The starting design was a 122-residue nanobody modelled against a nucleotidyltransferase from Bacteroidota, with all three CDRs and a little framework touching the target.

Target sequence: MLQTQTVSENTLALIKRLMADPQLNDFLLVGGTALALTIGHRLSVDIDLFAFDSFDAALIANHLKSVYYAEEVKPRESSLICFIDQVKVDLITHPYPEVSPHNQIDGIRIMSLSDIAAMKLHAIVRSGSRLKDFVDICFLLEKMPLAEMYAAYEEKYSPHSRAAVARMALTDTSGVNLNDEIRLSYLSFNWEATKQRLQEALEFTQKIFPAMKQNRIRNDPPEKKRGFRM

Starting nanobody: DVQLVESGGGLVQAGGSLRLSCAASGFTVLDVLMYWGRQAPGKGREWVSGILPGRDLTAYASSVKGRFTISRDNAKNTLYLQMNNLKPEDTALYYCARDALPEGDVSDPPYWGQGTQVTVSS

Predicted structure:
Amino acid sequence: MLQTQTVSENTLALIKRLMADPQLNDFLLVGGTALALTIGHRLSVDIDLFAFDSFDAALIANHLKSVYYAEEVKPRESSLICFIDQVKVDLITHPYPEVSPHNQIDGIRIMSLSDIAAMKLHAIVRSGSRLKDFVDICFLLEKMPLAEMYAAYEEKYSPHSRAAVARMALTDTSGVNLNDEIRLSYLSFNWEATKQRLQEALEFTQKIFPAMKQNRIRNDPPEKKRGFRM
Amino acid sequence: DVQLVESGGGLVQAGGSLRLSCAASGFTVLDVLMYWGRQAPGKGREWVSGILPGRDLTAYASSVKGRFTISRDNAKNTLYLQMNNLKPEDTALYYCARDALPEGDVSDPPYWGQGTQVTVSS
Repeated sequence: MLQTQTVSENTLALIKRLMADPQLNDFLLVGGTALALTIGHRLSVDIDLFAFDSFDAALIANHLKSVYYAEEVKPRESSLICFIDQVKVDLITHPYPEVSPHNQIDGIRIMSLSDIAAMKLHAIVRSGSRLKDFVDICFLLEKMPLAEMYAAYEEKYSPHSRAAVARMALTDTSGVNLNDEIRLSYLSFNWEATKQRLQEALEFTQKIFPAMKQNRIRNDPPEKKRGFRM
Repeated sequence: DVQLVESGGGLVQAGGSLRLSCAASGFTVLDVLMYWGRQAPGKGREWVSGILPGRDLTAYASSVKGRFTISRDNAKNTLYLQMNNLKPEDTALYYCARDALPEGDVSDPPYWGQGTQVTVSS
């Protein structure tokens, strides 16, 4: 069920260790890695953990330093960033109710696709520059229509977040950093195809898209690519 | 020390115009989602208009689209709402608000000001 080819063996082992840690019982795996493990569309390297309730960041920081030998530990009032075996781990209080119940698969607590979609729309509204957020919506459209993503966004972040705002954010891809590296699992990345799907979804918000297919003949020059974080 | 201070409300006849201001301190309005909301007497809060961070993209509730214009002045760190062709149903306490700061620091929750009263007489 989990698409483990989307993460390194080291990252997967670390996720399972963190999920089994009693000090971290309240945390769910979220973000790009949760999505990648669920739908298998691309490689993902970071671990994002969300809790609904506040946690003692200083206490957790000391735990991660002593038990996991975490480096560059930066606790804040309700968040914590660190590195464990060169893997970026982000622990955040996210005091917004789940739109749908999270899953537990192979000992991993994973936020639902509806919640991930809401969070990806929220990220795009806040910053229109991250290529991976647009790519992630593009592949989520194979699992649910954009209208359902809008409903989840409004429910999760009510009353501050409106579908009209998310729609406007999705229409403007001019600020996207195309130098960000994307490694799709079984396809070559194609930004024009991504934009075309997003434009179609904006017009037909009830559509669920078929799986994106491999191009048989390349008509466009390859996009320039830069390194990515591991 | 986040502060949002609304001003420019008042009493106006139907068909008139008002311009609301929201002076922000403690953060940069360009960097976050900013919006106007309103609360009519005995009703819940209604989202009115938003402006996206770093972009001149705007969105409006259907009830105000075409009559209201949201804008910001980055040099003054101030958000505006130009309200034209006002109707009695626009009578409400108007407040500006900020969404939570960027991902990775959710300890900075959404913030809103105390509001400015707009009263539209028939």

Every structure and binding effect here was computed by a prediction model, and none was measured. Numbering is sequential along each chain, with no antibody scheme.

The binder's Leu33, Trp47, Leu52, Leu57 and Ala59 covered a largely hydrophobic helical patch around target Val165 and Met168, while binder Tyr35 and Pro110 met target His160. In CDR3, Asp99 and Glu103 formed salt bridges with target Arg126. Each round applied its swaps to the incumbent, the best design so far.

Round 1 tried L33I/V106P, and the prediction was strongly unfavorable. Binder Leu33 had rested on target Val165, and binder Val106 on target Thr93. The variant could not be placed reliably, leaving no new contacts to inspect. Isoleucine branches closer to the backbone and proline restricts it, so either could have disturbed the fit.

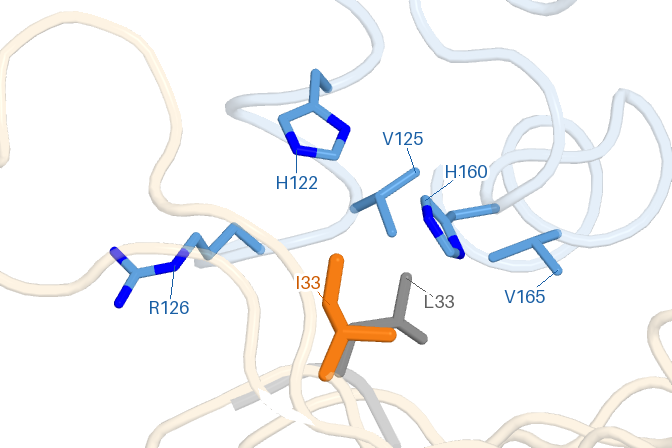
L33I is shown with the old side chain in gray, the new one in orange, and target residues including Val125, His160 and Val165 in blue. The close-ups each come from a single predicted structure, whose polar contacts are dashed; the text goes by what most predictions agree on, which may be fewer bonds.

Under L101E/E103P in round 2, the predicted interface became much weaker. Binder Leu101 had only grazed target Arg126, whereas Glu103 had paired with its charge. No dependable pose emerged, so moving the acid two positions earlier apparently did not compensate for a proline at 103.

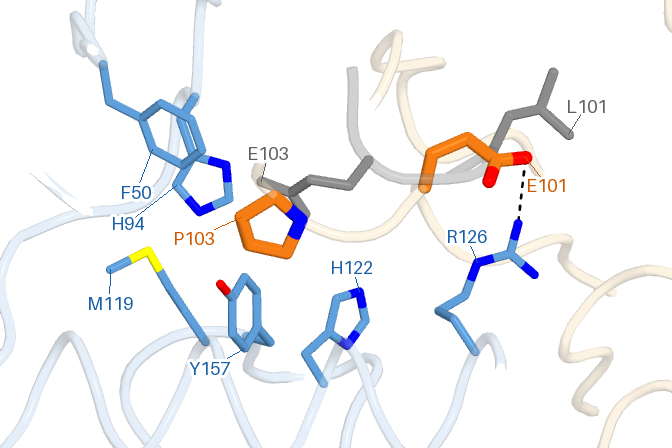
L101E/E103P is shown near target His122, Arg126 and Tyr157.

Round 3 evaluated R55Q/A100Y, and the computed call was heavily unfavorable. Binder Arg55 had hydrogen-bonded to the backbone of target Ile124 and Val125, and the backbone of binder Ala100 to target Arg126. The new arrangement was uncertain, but glutamine's shorter reach or tyrosine's bulk might have disrupted those bonds.

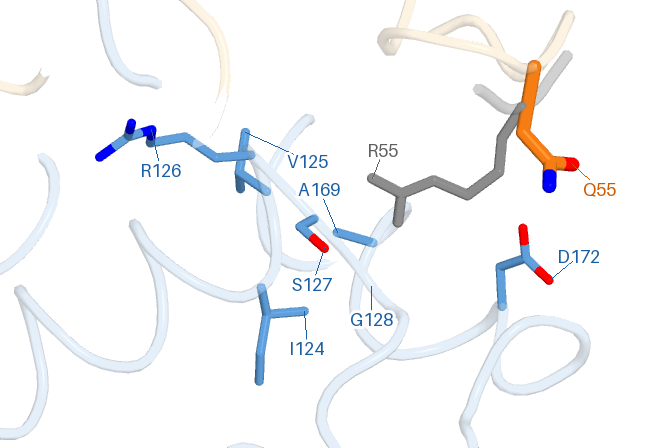
R55Q is shown beside target Ile124, Val125 and Ser127.

Compared with the incumbent, the binder carrying P53Y/A100E in round 4 showed a large loss of predicted affinity. Binder Pro53 had nestled against target Val125 and Arg126, the arginine that Ala100 also held. With no credible docking to examine, crowding by the tyrosine remained only a guess.

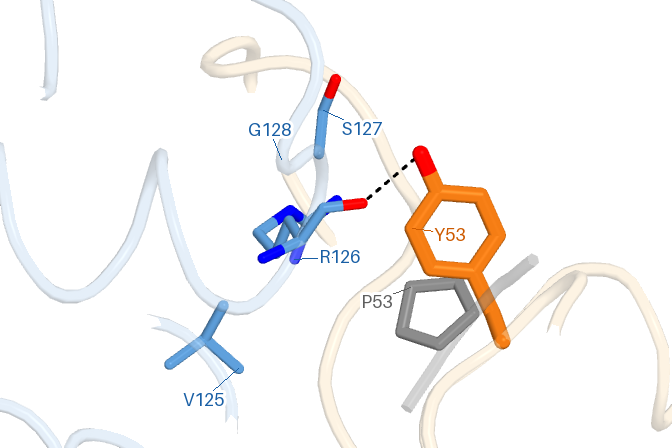
P53Y is shown against target Val125 through Gly128.

The Y35P/P53S form in round 5 was predicted to grip far less tightly. It gave up binder Tyr35's packing and hydrogen bond with target His160, along with the Pro53 ring, and found no convincing placement. A proline at 35 could also have distorted the nanobody's own strand.

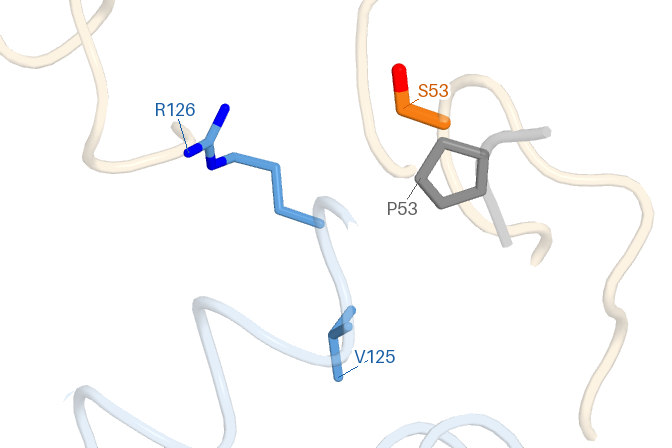
P53S is shown with target Val125 and Arg126.

For R55P/S107L in round 6, the forecast was sharply unfavorable. Binder Ser107 had merely brushed target Glu77, while proline could not donate the hydrogen bonds that Arg55 had supplied. That loss was a plausible cause, though the complex was too uncertain to confirm it. The starting design remained the incumbent.

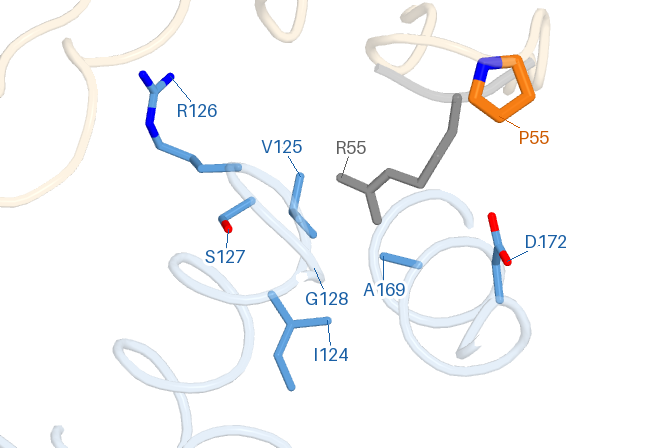
R55P is shown near target Ile124, Val125 and Asp172.

With V106P/P110G in round 7, the modelled interface became stronger, and this variant took over as incumbent. Binder position 106 moved from target Thr93 to Tyr96, and Gly110 gave up the contact with target His160. Binder Pro102 gained a backbone hydrogen bond to target His94, and a like-charge approach between binder Lys65 and target Arg167 disappeared. Stiffening one point of CDR3 while loosening another may have let the loop reseat. Since V106P had also appeared in round 1, its companion swap evidently mattered.

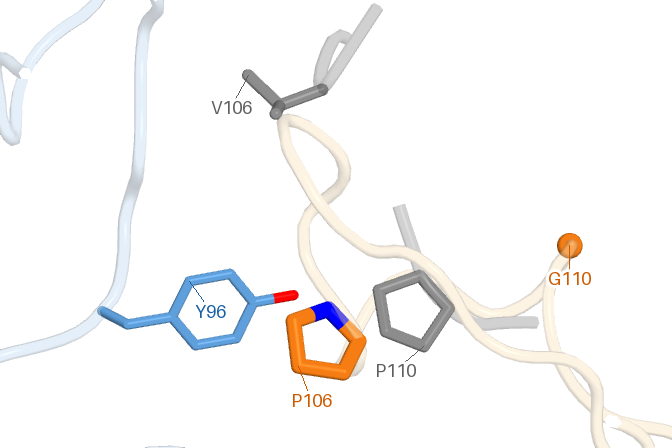
V106P/P110G is shown with target Tyr96, the old binder overlaid on the new pose.

D99Y/L101Q was assessed in round 8, and the predicted effect was very unfavorable. Binder Tyr99 kept a hydrogen bond to target His122 and leaned on His122 and His160, but lost the aspartate's salt bridges to target Arg126 and Arg162. Binder Gln101 traded leucine's packing against target Tyr96, His122 and Tyr157 for hydrogen bonds to Tyr96 and Arg126. The new contacts seemingly could not replace charge pairing and hydrophobic burial.

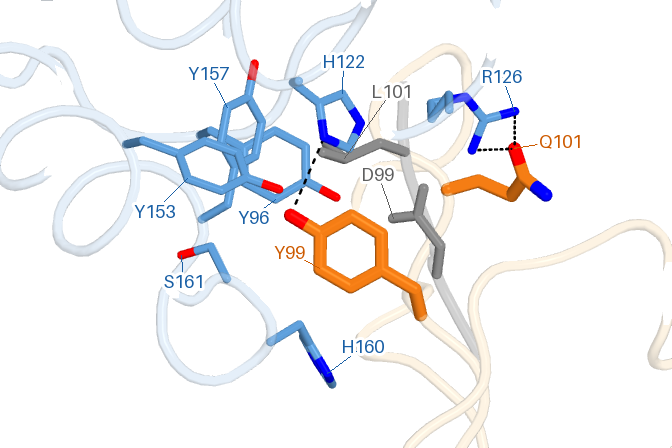
D99Y/L101Q is shown among target Tyr96, His122, Arg126 and His160.

Against the incumbent, R55S/L101I in round 9 showed a steep drop in expected affinity. By then binder Arg55 only skimmed target Ser127, Gly128 and Asp172, while Leu101 sat among the target's aromatic rings. Isoleucine may have fitted there poorly, but no trustworthy pose was available to check.

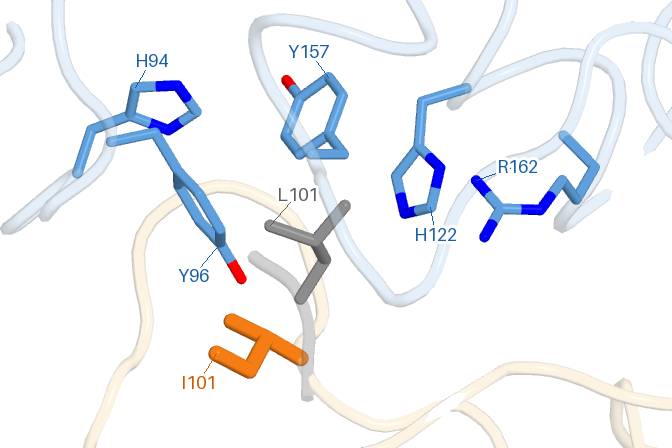
L101I is shown with target Tyr96, His122 and Tyr157.

The T58I/P106Q form in round 10 was computed to hold the target much more loosely. Binder Thr58 had scarcely reached target Met168, whereas Pro106 had lain against target Tyr96. The variant's position was unresolved; losing proline's ring and rigidity was one possible reason.

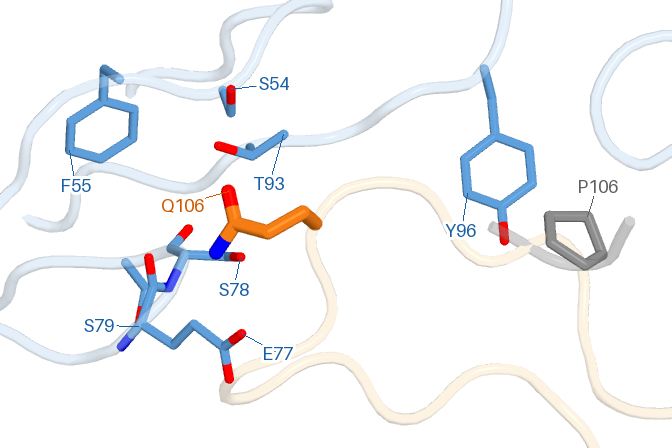
P106Q is shown near target Ser78, Thr93 and Tyr96, the variant overlaid on the earlier pose.

Round 11 brought L101I/E103T, with an unfavorable prediction. Binder Ile101 kept only glancing contact with target Tyr96 and Arg126, in place of leucine's packing. Binder Glu103 had pressed against target Ser78 and Ile92, while Thr103 hardly reached Ile92 and Thr93. Both beta-branched replacements appeared to fill the space less well.

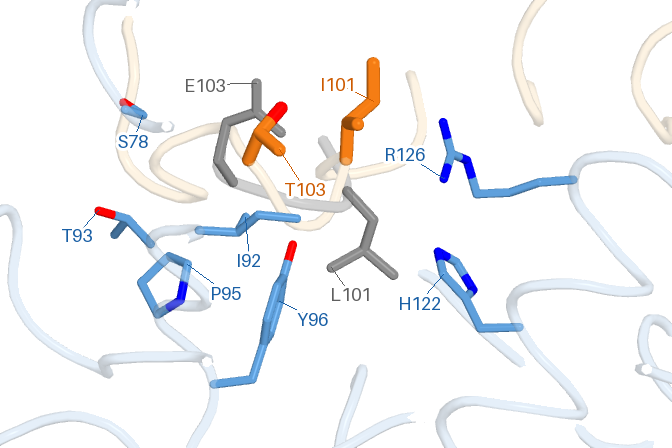
L101I/E103T is shown with target Ser78, Ile92, Tyr96 and Arg126.

Under G104S/P106V in round 12, the computed interface weakened. The binder lost Gly104's backbone hydrogen bond to target Tyr96, Pro106's packing on that same residue, and Pro102's bond to target His94. Ser104 and Val106 made only faint contacts, suggesting that the loop's shape had depended on the glycine, the proline or both.

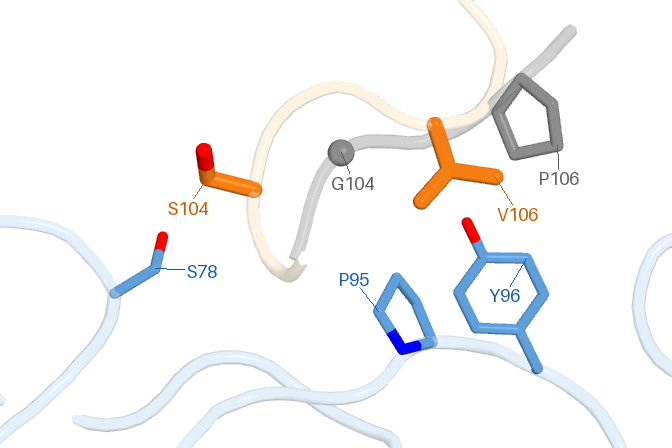
G104S/P106V is shown beside target Ser78, Pro95 and Tyr96.

Round 13 tested L57W/L101I, and the computed verdict was strongly unfavorable. Binder Leu57 had fitted against target Met168 and Asp172, where tryptophan may have been too large, although no reliable structure showed this. All three variants containing L101I had fared worse, which cast suspicion on that swap without isolating it.

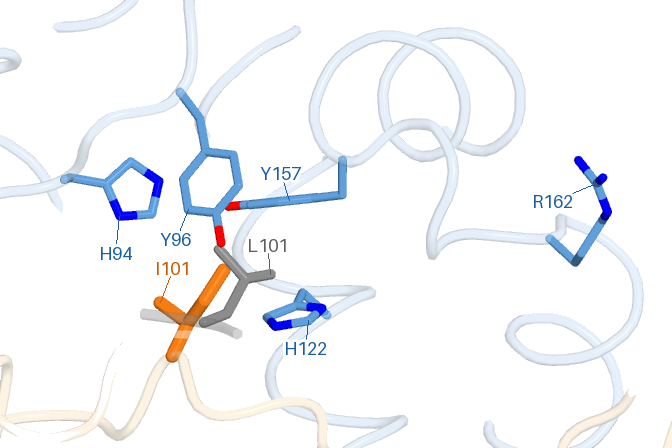
L101I is shown near target His94, Tyr96 and Tyr157.

Relative to the incumbent, the binder carrying A100S/P102Y in round 14 gained predicted affinity, and both swaps were kept. Binder Ala100 had just brushed target Tyr96, whereas Ser100 hydrogen-bonded to target Arg126 through both backbone and side chain. Binder Tyr102 lost the bond to target His94 and only grazed Arg126. Elsewhere, binder Leu101 gained a backbone bond to Arg126, and Pro106 picked up target Ser78 and Thr93. A small hydroxyl suits an arginine partner, so better engagement of Arg126 plausibly contributed.

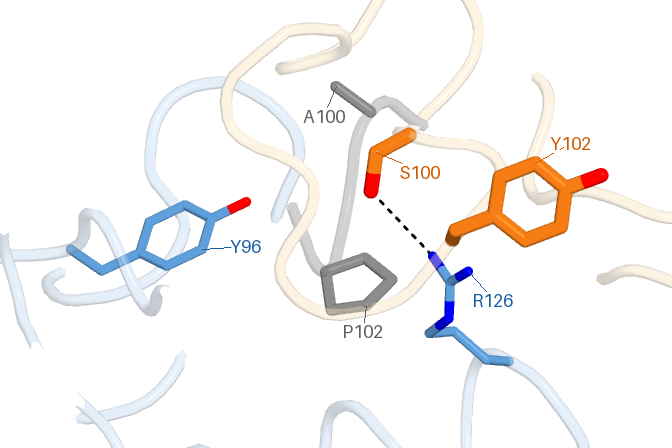
A100S/P102Y is shown with target Tyr96 and Arg126, the old binder overlaid on the new pose.

The A59V/S100E form in round 15 was expected to grip less tightly. Binder Val59 added target Met168 to alanine's contacts with Ala164 and Val165, but Glu100 bonded to target Tyr96 instead of Arg126. Binder Asp99 lost its salt bridge to Arg126, Pro109 lost a backbone bond to target His160, and Asp105 approached the like-charged target Glu77. The longer, charged residue may have displaced CDR3.

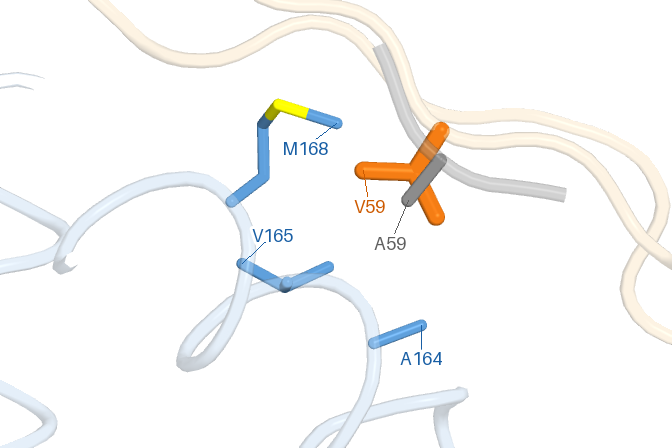
A59V is shown against target Ala164, Val165 and Met168.

For L30N/Y102K in round 16, the prediction was favorable, making it the incumbent. Binder position 30 had no lasting target contact before or after, and Lys102, like tyrosine, only skimmed target Arg126. Framework Trp47 and Trp112 gained packing on target Ala164 and Pro159 respectively, while binder Ser100 lost its side-chain bond and Pro106 left target Ser78. These contacts did not clearly explain the gain.

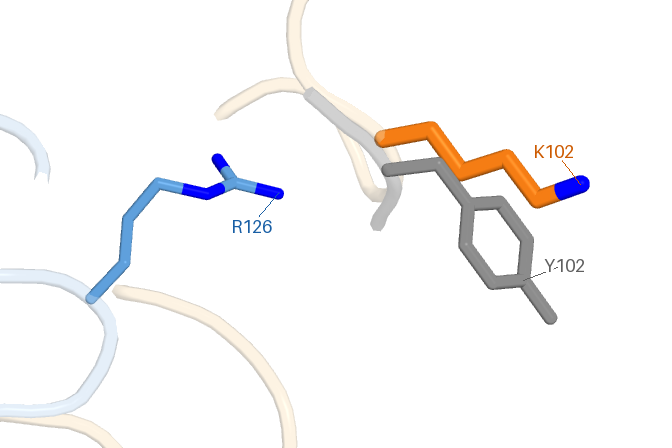
Y102K is shown beside target Arg126.

That design, carrying L30N/A100S/P102K/V106P/P110G, was the best overall. It was predicted to bind far better than the start, with a confidently modelled interface.

Final nanobody: DVQLVESGGGLVQAGGSLRLSCAASGFTVNDVLMYWGRQAPGKGREWVSGILPGRDLTAYASSVKGRFTISRDNAKNTLYLQMNNLKPEDTALYYCARDSLKEGDPSDPGYWGQGTQVTVSS

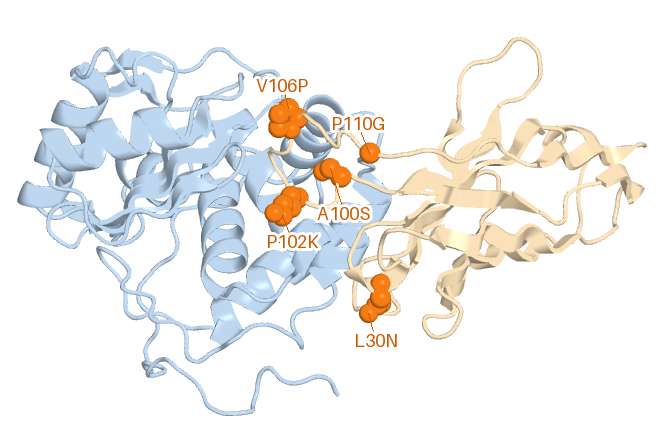
The whole final complex is shown with the target pale blue, the binder pale orange, and side chains that differ from the start as orange spheres.

For this target, the predictions favored keeping the binder's hydrophobic Leu33, Trp47, Leu52, Leu57 and Ala59 over the helix around target Val165, and aromatic Tyr35 and Trp112 against target His160. Target Arg126 was best served by an acid at binder position 99, a small residue such as serine at 100, backbone bonds from Ser100 and Leu101, and compact Pro53 alongside. Binder Arg55 supplied a long donor to the neighboring target backbone, and Glu103 ended up against target His122, hydrogen-bonded to Tyr157. Proline at 106 with glycine at 110 was the preferred CDR3 combination, and peripheral positions 30 and 102 accepted polar side chains.

The predictions went against variants that removed Tyr35, Arg55, Asp99 or Glu103, replaced Leu101, or put bulky residues at 53, 57 or 100. Because the swaps always came in pairs, each of those single-position preferences remained an inference.